# A nanobody on the strands of a DUF6984 protein

The surface covered by this nanobody was a set of β-strands and their flanking loops on a DUF6984 family protein from *Xanthomonas campestris*, mixing charged, polar and aromatic side chains. Every structure and effect on binding described here was computed by a prediction model, not measured.

Target sequence: MNMRALYEFEKNLIDRVAESISGEAGVQLRLDARAASAVDCYSDYSKVSFIIDGYERPLYRGQRQFPAEIRAFDSDEEELTLNLYGDSNGRLFELEVIRWGGGQVISPRWDSLSIF

Starting nanobody: EVQLVESGGGLVQPGGSLRLSCAASGFTFSDGSIAWFRQAPGKEREGVSGIRLNSGITYYADSVKGRFTISSDNAKNTVYLQMNSLRPEDTAVYYCARDEPTDSISFNEQHMDYWGKGTLVTVSS

In silico complex, binder last:
């Protein structure tokens, strides 16, 4: 399991979600993203886990979706839904990419990203 | 032992409605996810809708938004898919699947832990 820096599109996605969240939760999400490393959970881009430097997560995290609807298209034009999750303390936890047409995520077109 | 049993499939005319049920047993119905997938003859299985059991948050493929509604009745350990305004292209075997509440929960097909056997929906005049 290899940790990596966040990609620029990950930083941008998280920042845009944080913009849509009022108050302390949005501020915390931006701080978490600055302190985070990423782990790719699968060989495709279907799930990324985040590790926040200096933060000890609860034993059972119980994912909580940040309140944003995120959509994109894969390189073959298949629909993708993205879910950004926090843990039980609301701290940046995971990004899931759901490919509705089935099969593995190929290569998301990040210029197609829409956040509502 | 976890079991998922789909029911409610059948033959319906275009524009009609059906409600599918996914009855679950063998676990606590308090967290995790249940999702519906479908596979038409000669096509890859595709995602339809999903629900996070503890929060009730729902997800839909664009092709079914506004026509299908997923819901849960945690007291009955059952998830429903209400399918309205059905079209011939909705014809498929519909499967429910579950991802267990571990460190993370997924709605992706390749991440599902348990699958039902499917129920056939045919939309034809």
């Amino acid at each position: 399991m290899n940790m990596r820096a966040l990609y620029e599109f990950e930083k941008n996605l998280i920042d845009r979600v944080a913009e849509s969240i009022s108050g302390e939760a949005g501020v915390q999400l931006r701080l978490d993203a600055r302190a985070a490393s990423a782990v790719d959970c699968y060989s495709d881009y279907s799930k990324v886990s985040f590790i926040i430097d200096g933060y000890e997560r609860p034993l059972y995290r119980g994912q909580r979706q940040f309140p944003a609807e995120i959509r994109a298209f894969d390189s073959d034009e298949e629909e993708l839904t993205l879910n950004l999750y926090g843990d039980s303390n609301g701290r940046l936890f995971e990004l899931e990419v759901i490919r509705w047409g089935g099969g593995q995520v190929i290569s998301p077109r990040w210029d197609s990203l829409s956040i509502f | 032992e976890v079991q998922l049993v789909e029911s409610g499939g059948g033959l319906v005319q275009p524009g009609g409605s059906l409600r599918l049920s996914c009855a679950a047993s063998g676990f606590t119905f308090s967290d995790g996810s249940i999702a519906w997938f479908r596979q038409a003859p000669g096509k890859e299985r595709e995602g339809v809708s999903g629900i996070r059991l503890n929060s009730g948050i729902t997800y839909y493929a664009d092709s079914v938004k506004g026509r299908f509604t997923i819901s849960s009745d945690n007291a009955k350990n059952t998830v429903y898919l209400q399918m309205n305004s059905l079209r011939p292209e909705d014809t498929a075997v519909y499967y429910c699947a579950r991802d267990e509440p571990t460190d993370s929960i997924s709605f992706n097909e390749q991440h599902m832990d348990y699958w039902g056997k499917g129920t056939l929906v045919t939309v034809s005049s």

Numbering is sequential along each chain and follows no antibody scheme. The binder's CDR3 loop lay along target K47 and E94–R99, while CDR2 and the framework reached target Q65, R71 and W100. Each mutant was built on the template, meaning the best design so far, and all changes were in the binder.

## CDR3 along the strands

The first mutant combined R52L, S104H, F107Y and H111L. Binder R52 had hydrogen-bonded to the backbone of target Q63, and binder S104 to target K47 and E94. Binder F107 had touched target E96 and I98, and binder H111 target Y42 and S46. This mutant was predicted to lose much of its affinity. It could not be placed reliably on the target, perhaps because several hydrogen bonds were disturbed at once.

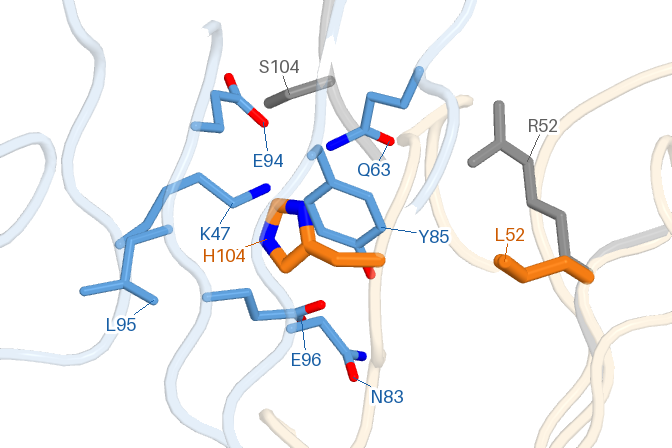
S104H and R52L, laid onto the earlier pose near target K47, Q63 and E94, with old side chains gray, new ones orange and target residues blue. These views use one predicted model apiece and draw its polar contacts as dashes; the discussion ignores those that don't recur across predictions.

Next came E100D, D103R, F107I and E109A. Binder E100 had no lasting contact, and D103 and E109 only grazed the target. Binder F107 had rested on target I98, its backbone bonded to target E96. When these changes were modeled, the complex was stabilized, and the mutant became the template. Binder I107 kept both contacts and added target W100, while binder R52 traded its bond to target Q63 for a salt bridge with E96. The other new residues made little or no contact. Isoleucine may have suited this hydrophobic patch better, but no change was tested alone.

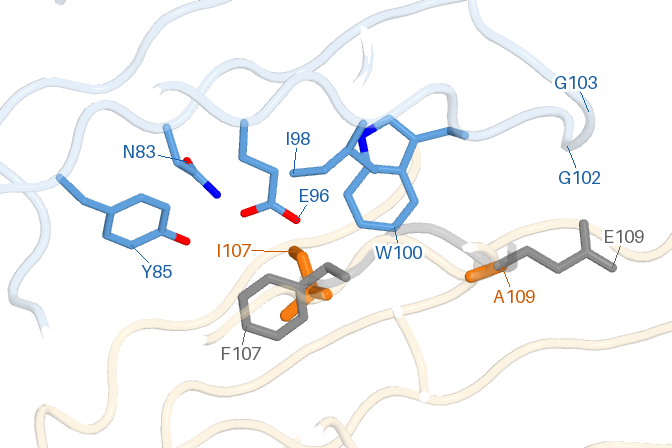
F107I and E109A near target E96, I98 and W100.

S104R and S106R replaced two serines, the first bonded to target K47 and E94, the second to target E96. Honestly, the prediction looked like a long step backward. No dependable binding arrangement emerged. Although arginine can pair with glutamate, two such long side chains probably could not fit where short hydroxyls had reached.

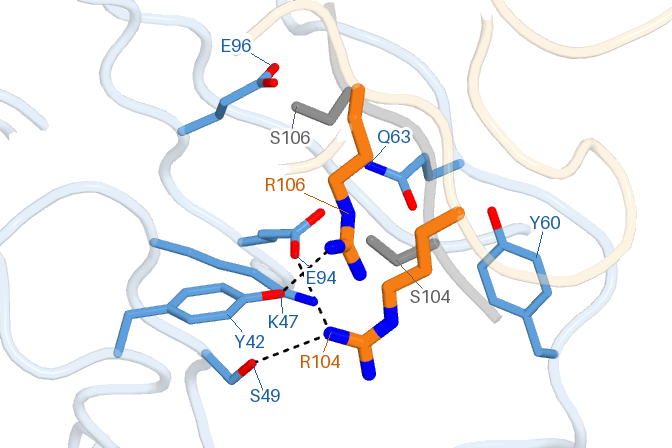
S104R and S106R near target K47, E94 and E96.

S104Y changed only the serine bonded to target K47 and E94. The prediction was for a binder likely looser than the template. The tyrosine lay against target C41, Y42 and K47, but both hydrogen bonds were gone, and the new packing apparently did not repay their loss.

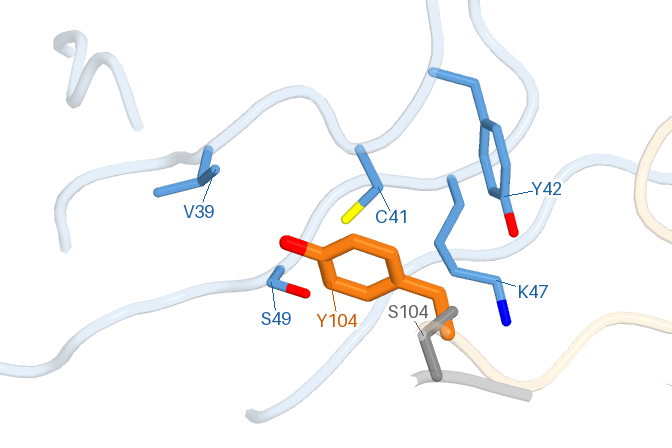
S104Y near target C41, Y42 and K47, with the old binder laid onto the new pose.

S104L and S106E exchanged the hydroxyls that met target K47, E94 and E96 for a hydrocarbon and an acid. This mutant suffered a large predicted loss of affinity, and its position on the target was uncertain. A leucine side chain cannot hydrogen-bond, and the glutamate may have been repelled by target E96.

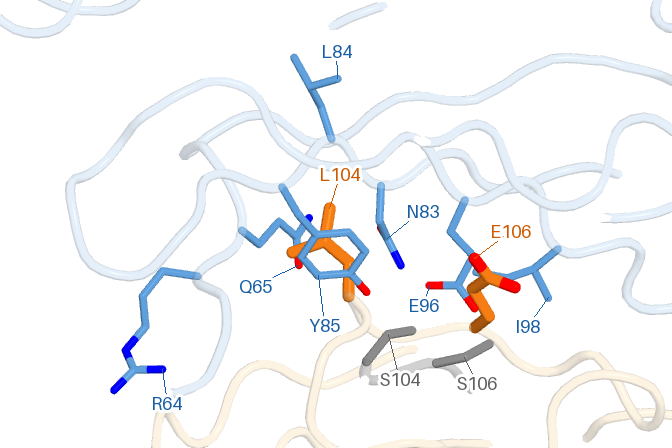
S104L and S106E, laid onto the earlier pose, with target Y85, E96 and I98.

## CDR1, CDR2 and the neighboring CDR3 contacts

I34M altered a CDR1 residue with no regular target contact. It came with Y59Q in CDR2, where the tyrosine had bonded to target Q65 and leaned on target N83 and W100. The modeled complex was stabilized, and both changes were carried forward. Binder Q59 still met target W100 and now hydrogen-bonded to N83. An amide pairing could explain the gain, although binder M34, still out of contact, might have helped indirectly.

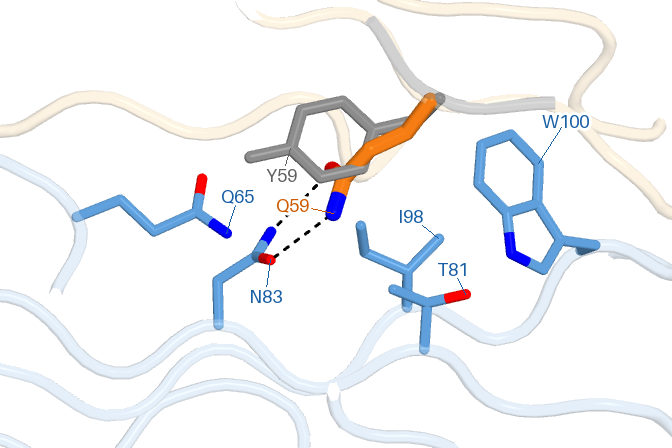
Y59Q among target Q65, N83 and W100.

D31E, T102V, R103Y and S106A were made together. The first three positions had only brushed the target, mainly around its Y60–Q63 loop, whereas binder S106 had bonded to target E96. In the prediction, this looked like a major setback. Binder A106 scarcely reached E96, and E31 and V102 made no stable contact. A backbone bond from binder Y103 to target Y42 appeared, along with extra CDR2 packing. The missing serine hydroxyl was a plausible, unproven cause.

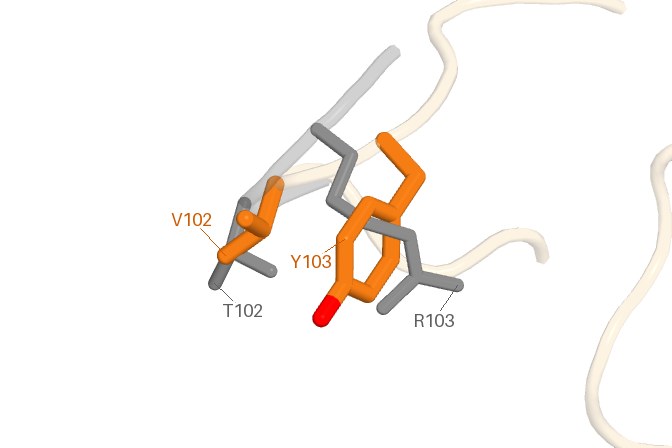
R103Y and T102V, with the old binder laid onto the new pose.

Another mutant carried D31P, N54I, S104G and I105L. Binder D31 and N54 had made little or no contact, and S104 had bonded to target K47 and E94. Binder I105 had nestled against target Q63 and Y85, with a backbone bond to Q63. Predicted binding was about level with the template, which was retained. The serine's bonds disappeared, as did one from binder D62 to target E79, but binder P31, I54 and L105 all gathered on target Y60. New packing may have offset the lost bonds.

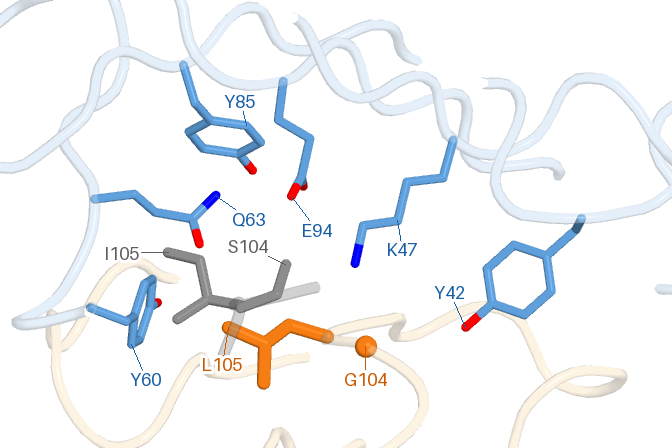
I105L and S104G near target K47, Y60, Y85 and E94.

## Around the target's Y42 and Y60 loops

H111F replaced a histidine that sat against target Y42, S46 and K47 and hydrogen-bonded to S46. The mutant lost predicted affinity. Phenylalanine still covered Y42 and S46 but gave up the bond and the K47 contact, suggesting that the site favored a ring with polar atoms.

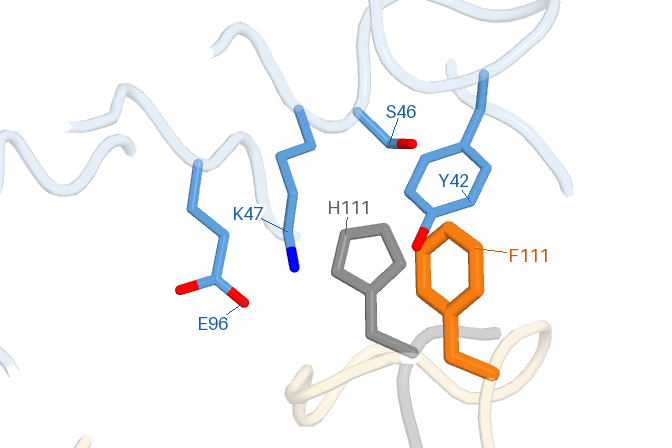
H111F beside target Y42, S46 and K47.

N54D put a charge on a CDR2 position that had no persistent target partner. When it was modeled, the complex was destabilized. The aspartate skimmed target Y60 and G62, and binder R52 gained packing against target Y85. These contacts did not explain the loss.

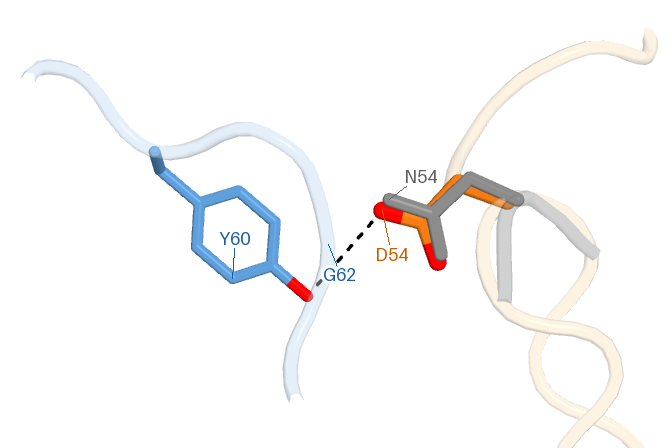
N54D near target Y60 and G62, with the old binder laid onto the new pose.

## The CDR3 backbone and its surroundings

R52N, R103E, I105G and N108P came as a set. Binder R52 had engaged target Y85 and E96, binder R103 had made only glancing contacts, and binder I105 had met target Q63 and Y85. Binder N108 had bonded to target E96 through its own backbone, and also to the backbone of target V97. Frankly, the computed result looked far worse, with no trustworthy placement. Proline lacks a backbone NH and glycine has no side chain to pack, so either could have unseated the loop, as could the loss of the arginines.

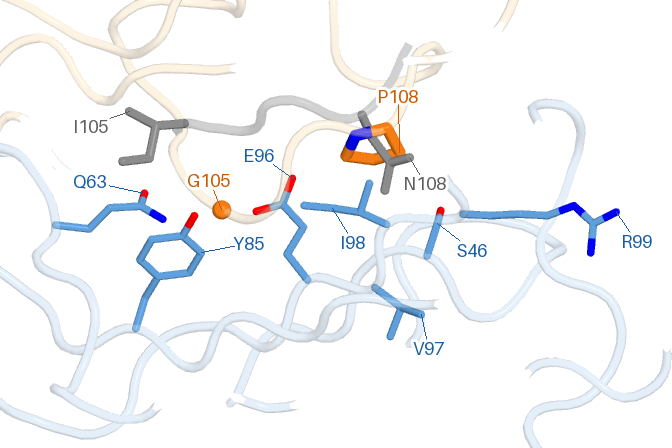
N108P and I105G, laid onto the earlier pose near target Q63, Y85, E96 and V97.

I57L, S104K, S106G and H111L followed. Binder I57 had touched target Q65, the serines had bonded to target K47, E94 and E96, and the histidine to target S46. The binder was predicted to be far looser than the template. Its L57, K104 and L111 rested on target Y85, C41 and Y42, respectively, while G106 made only faint contact. Packing seemed a poor substitute for this many hydrogen bonds.

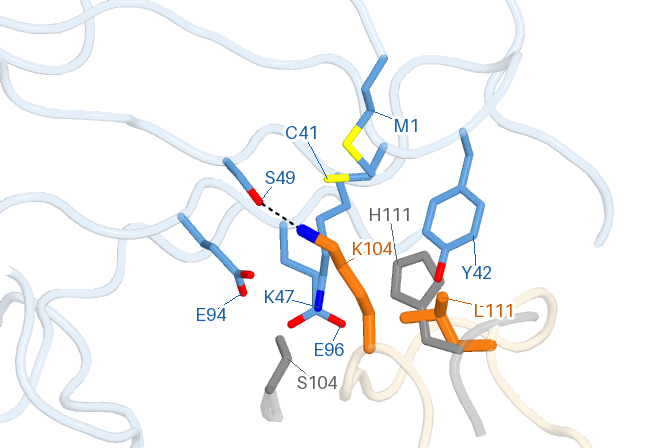
H111L and S104K near target C41, Y42, K47 and E94.

I105S and I107P replaced two isoleucines, the first lying on target Q63 and Y85, the second on target I98 and W100. Their backbones had bonded to target Q63 and E96, respectively. The mutant was predicted to lose affinity. Proline preserved the packing but not the backbone bond, and serine only grazed target K47 and E96. Either loss could have been responsible.

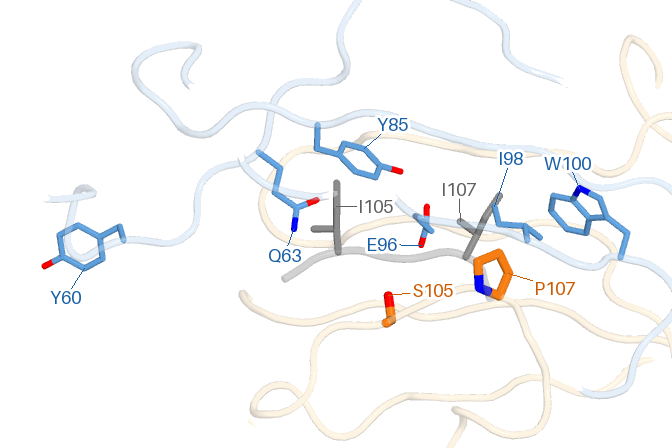
I107P and I105S near target Q63, Y85, E96, I98 and W100.

D99N neutralized a CDR3 aspartate that had no sustained contact with the target. In the model the complex was stabilized, and this mutant became the template. The asparagine had no target partner either, so contacts offered no explanation. An effect on loop shape or overall charge was possible.

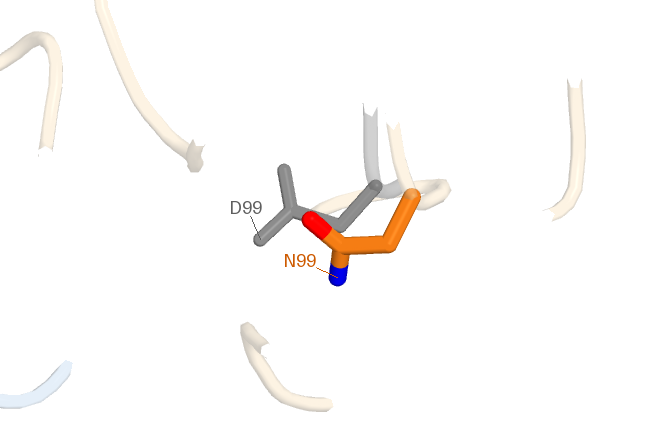
Close-up of the binder's D99N change.

D31Q and P101L altered residues that had lightly touched target G62 and Y60, respectively. The prediction looked like a large step backward. Neither new side chain held a contact, while binder I105 lost its packing on target Y85 and binder Q110 its bond to target S46. The rigid proline may have been shaping CDR3, though its effect was not separated from that of D31Q.

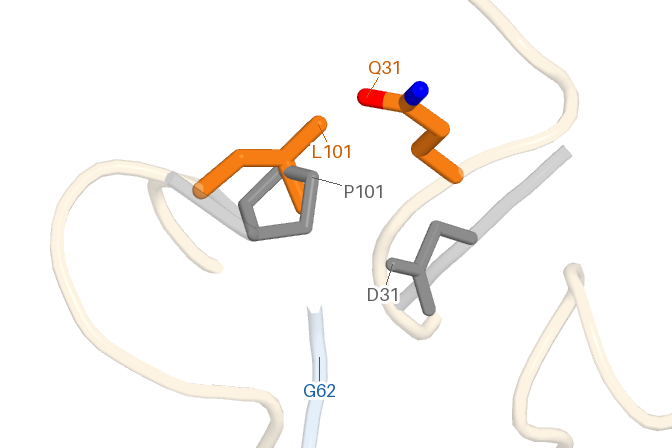
D31Q and P101L with target G62.

S106A and N108K replaced two hydrogen-bond partners of target E96. The asparagine had also bonded to the backbone of target V97 and touched target I98. Computed binding was much looser than the template's, and the complex had no reliable geometry. Removing both polar groups probably weakened the hold of CDR3 on this strand.

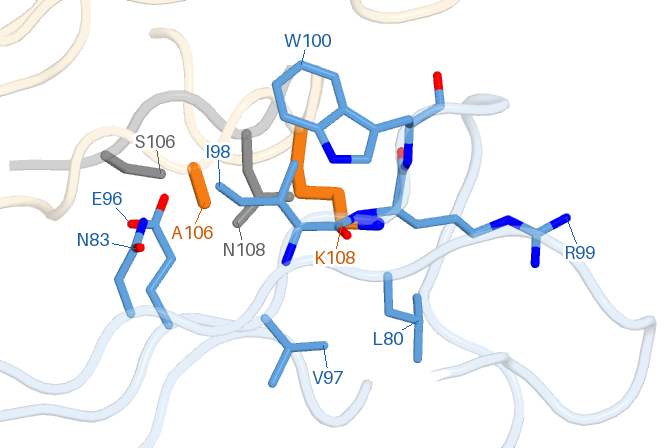
N108K and S106A, laid onto the earlier pose near target E96, V97 and I98.

## What this surface wants from a binder

The best design carried I34M, Y59Q, D99N, E100D, D103R, F107I and E109A. It was predicted to bind far better than the starting nanobody, with a confidently modeled interface.

Final sequence: EVQLVESGGGLVQPGGSLRLSCAASGFTFSDGSMAWFRQAPGKEREGVSGIRLNSGITQYADSVKGRFTISSDNAKNTVYLQMNSLRPEDTAVYYCARNDPTRSISINAQHMDYWGKGTLVTVSS

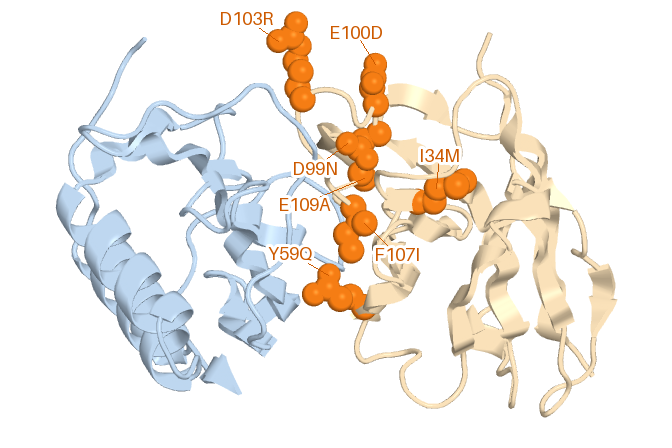
The whole final complex, with the target pale blue, the binder pale orange and side chains differing from the start as orange spheres.

The predictions favored a CDR3 that alternated compact polar and hydrophobic side chains. Binder serines 104 and 106 bonded to target K47, E94 and E96, and binder isoleucines 105 and 107 covered target Y85 and I98 while making backbone bonds. Binder N108 held target E96 and V97, and binder Q110 and H111 supplied polar groups to target D44 and S46.

Outside CDR3, the favored design set binder R52 against target R64 and Y85, and an amide at binder position 59 against target N83 and W100. Its framework contributed too, with G47 and A61 meeting target W100 and D62 forming a salt bridge to target R71.

Single changes argued against tyrosine at binder position 104 and phenylalanine at 111, and for asparagine over aspartate at 54 and 99, even with little contact there. Combined changes gave less certain warnings: the predictions disfavored other bulky residues at 104, any tested replacement of binder S106 or N108, proline at 107 or 108, and the loss of binder P101.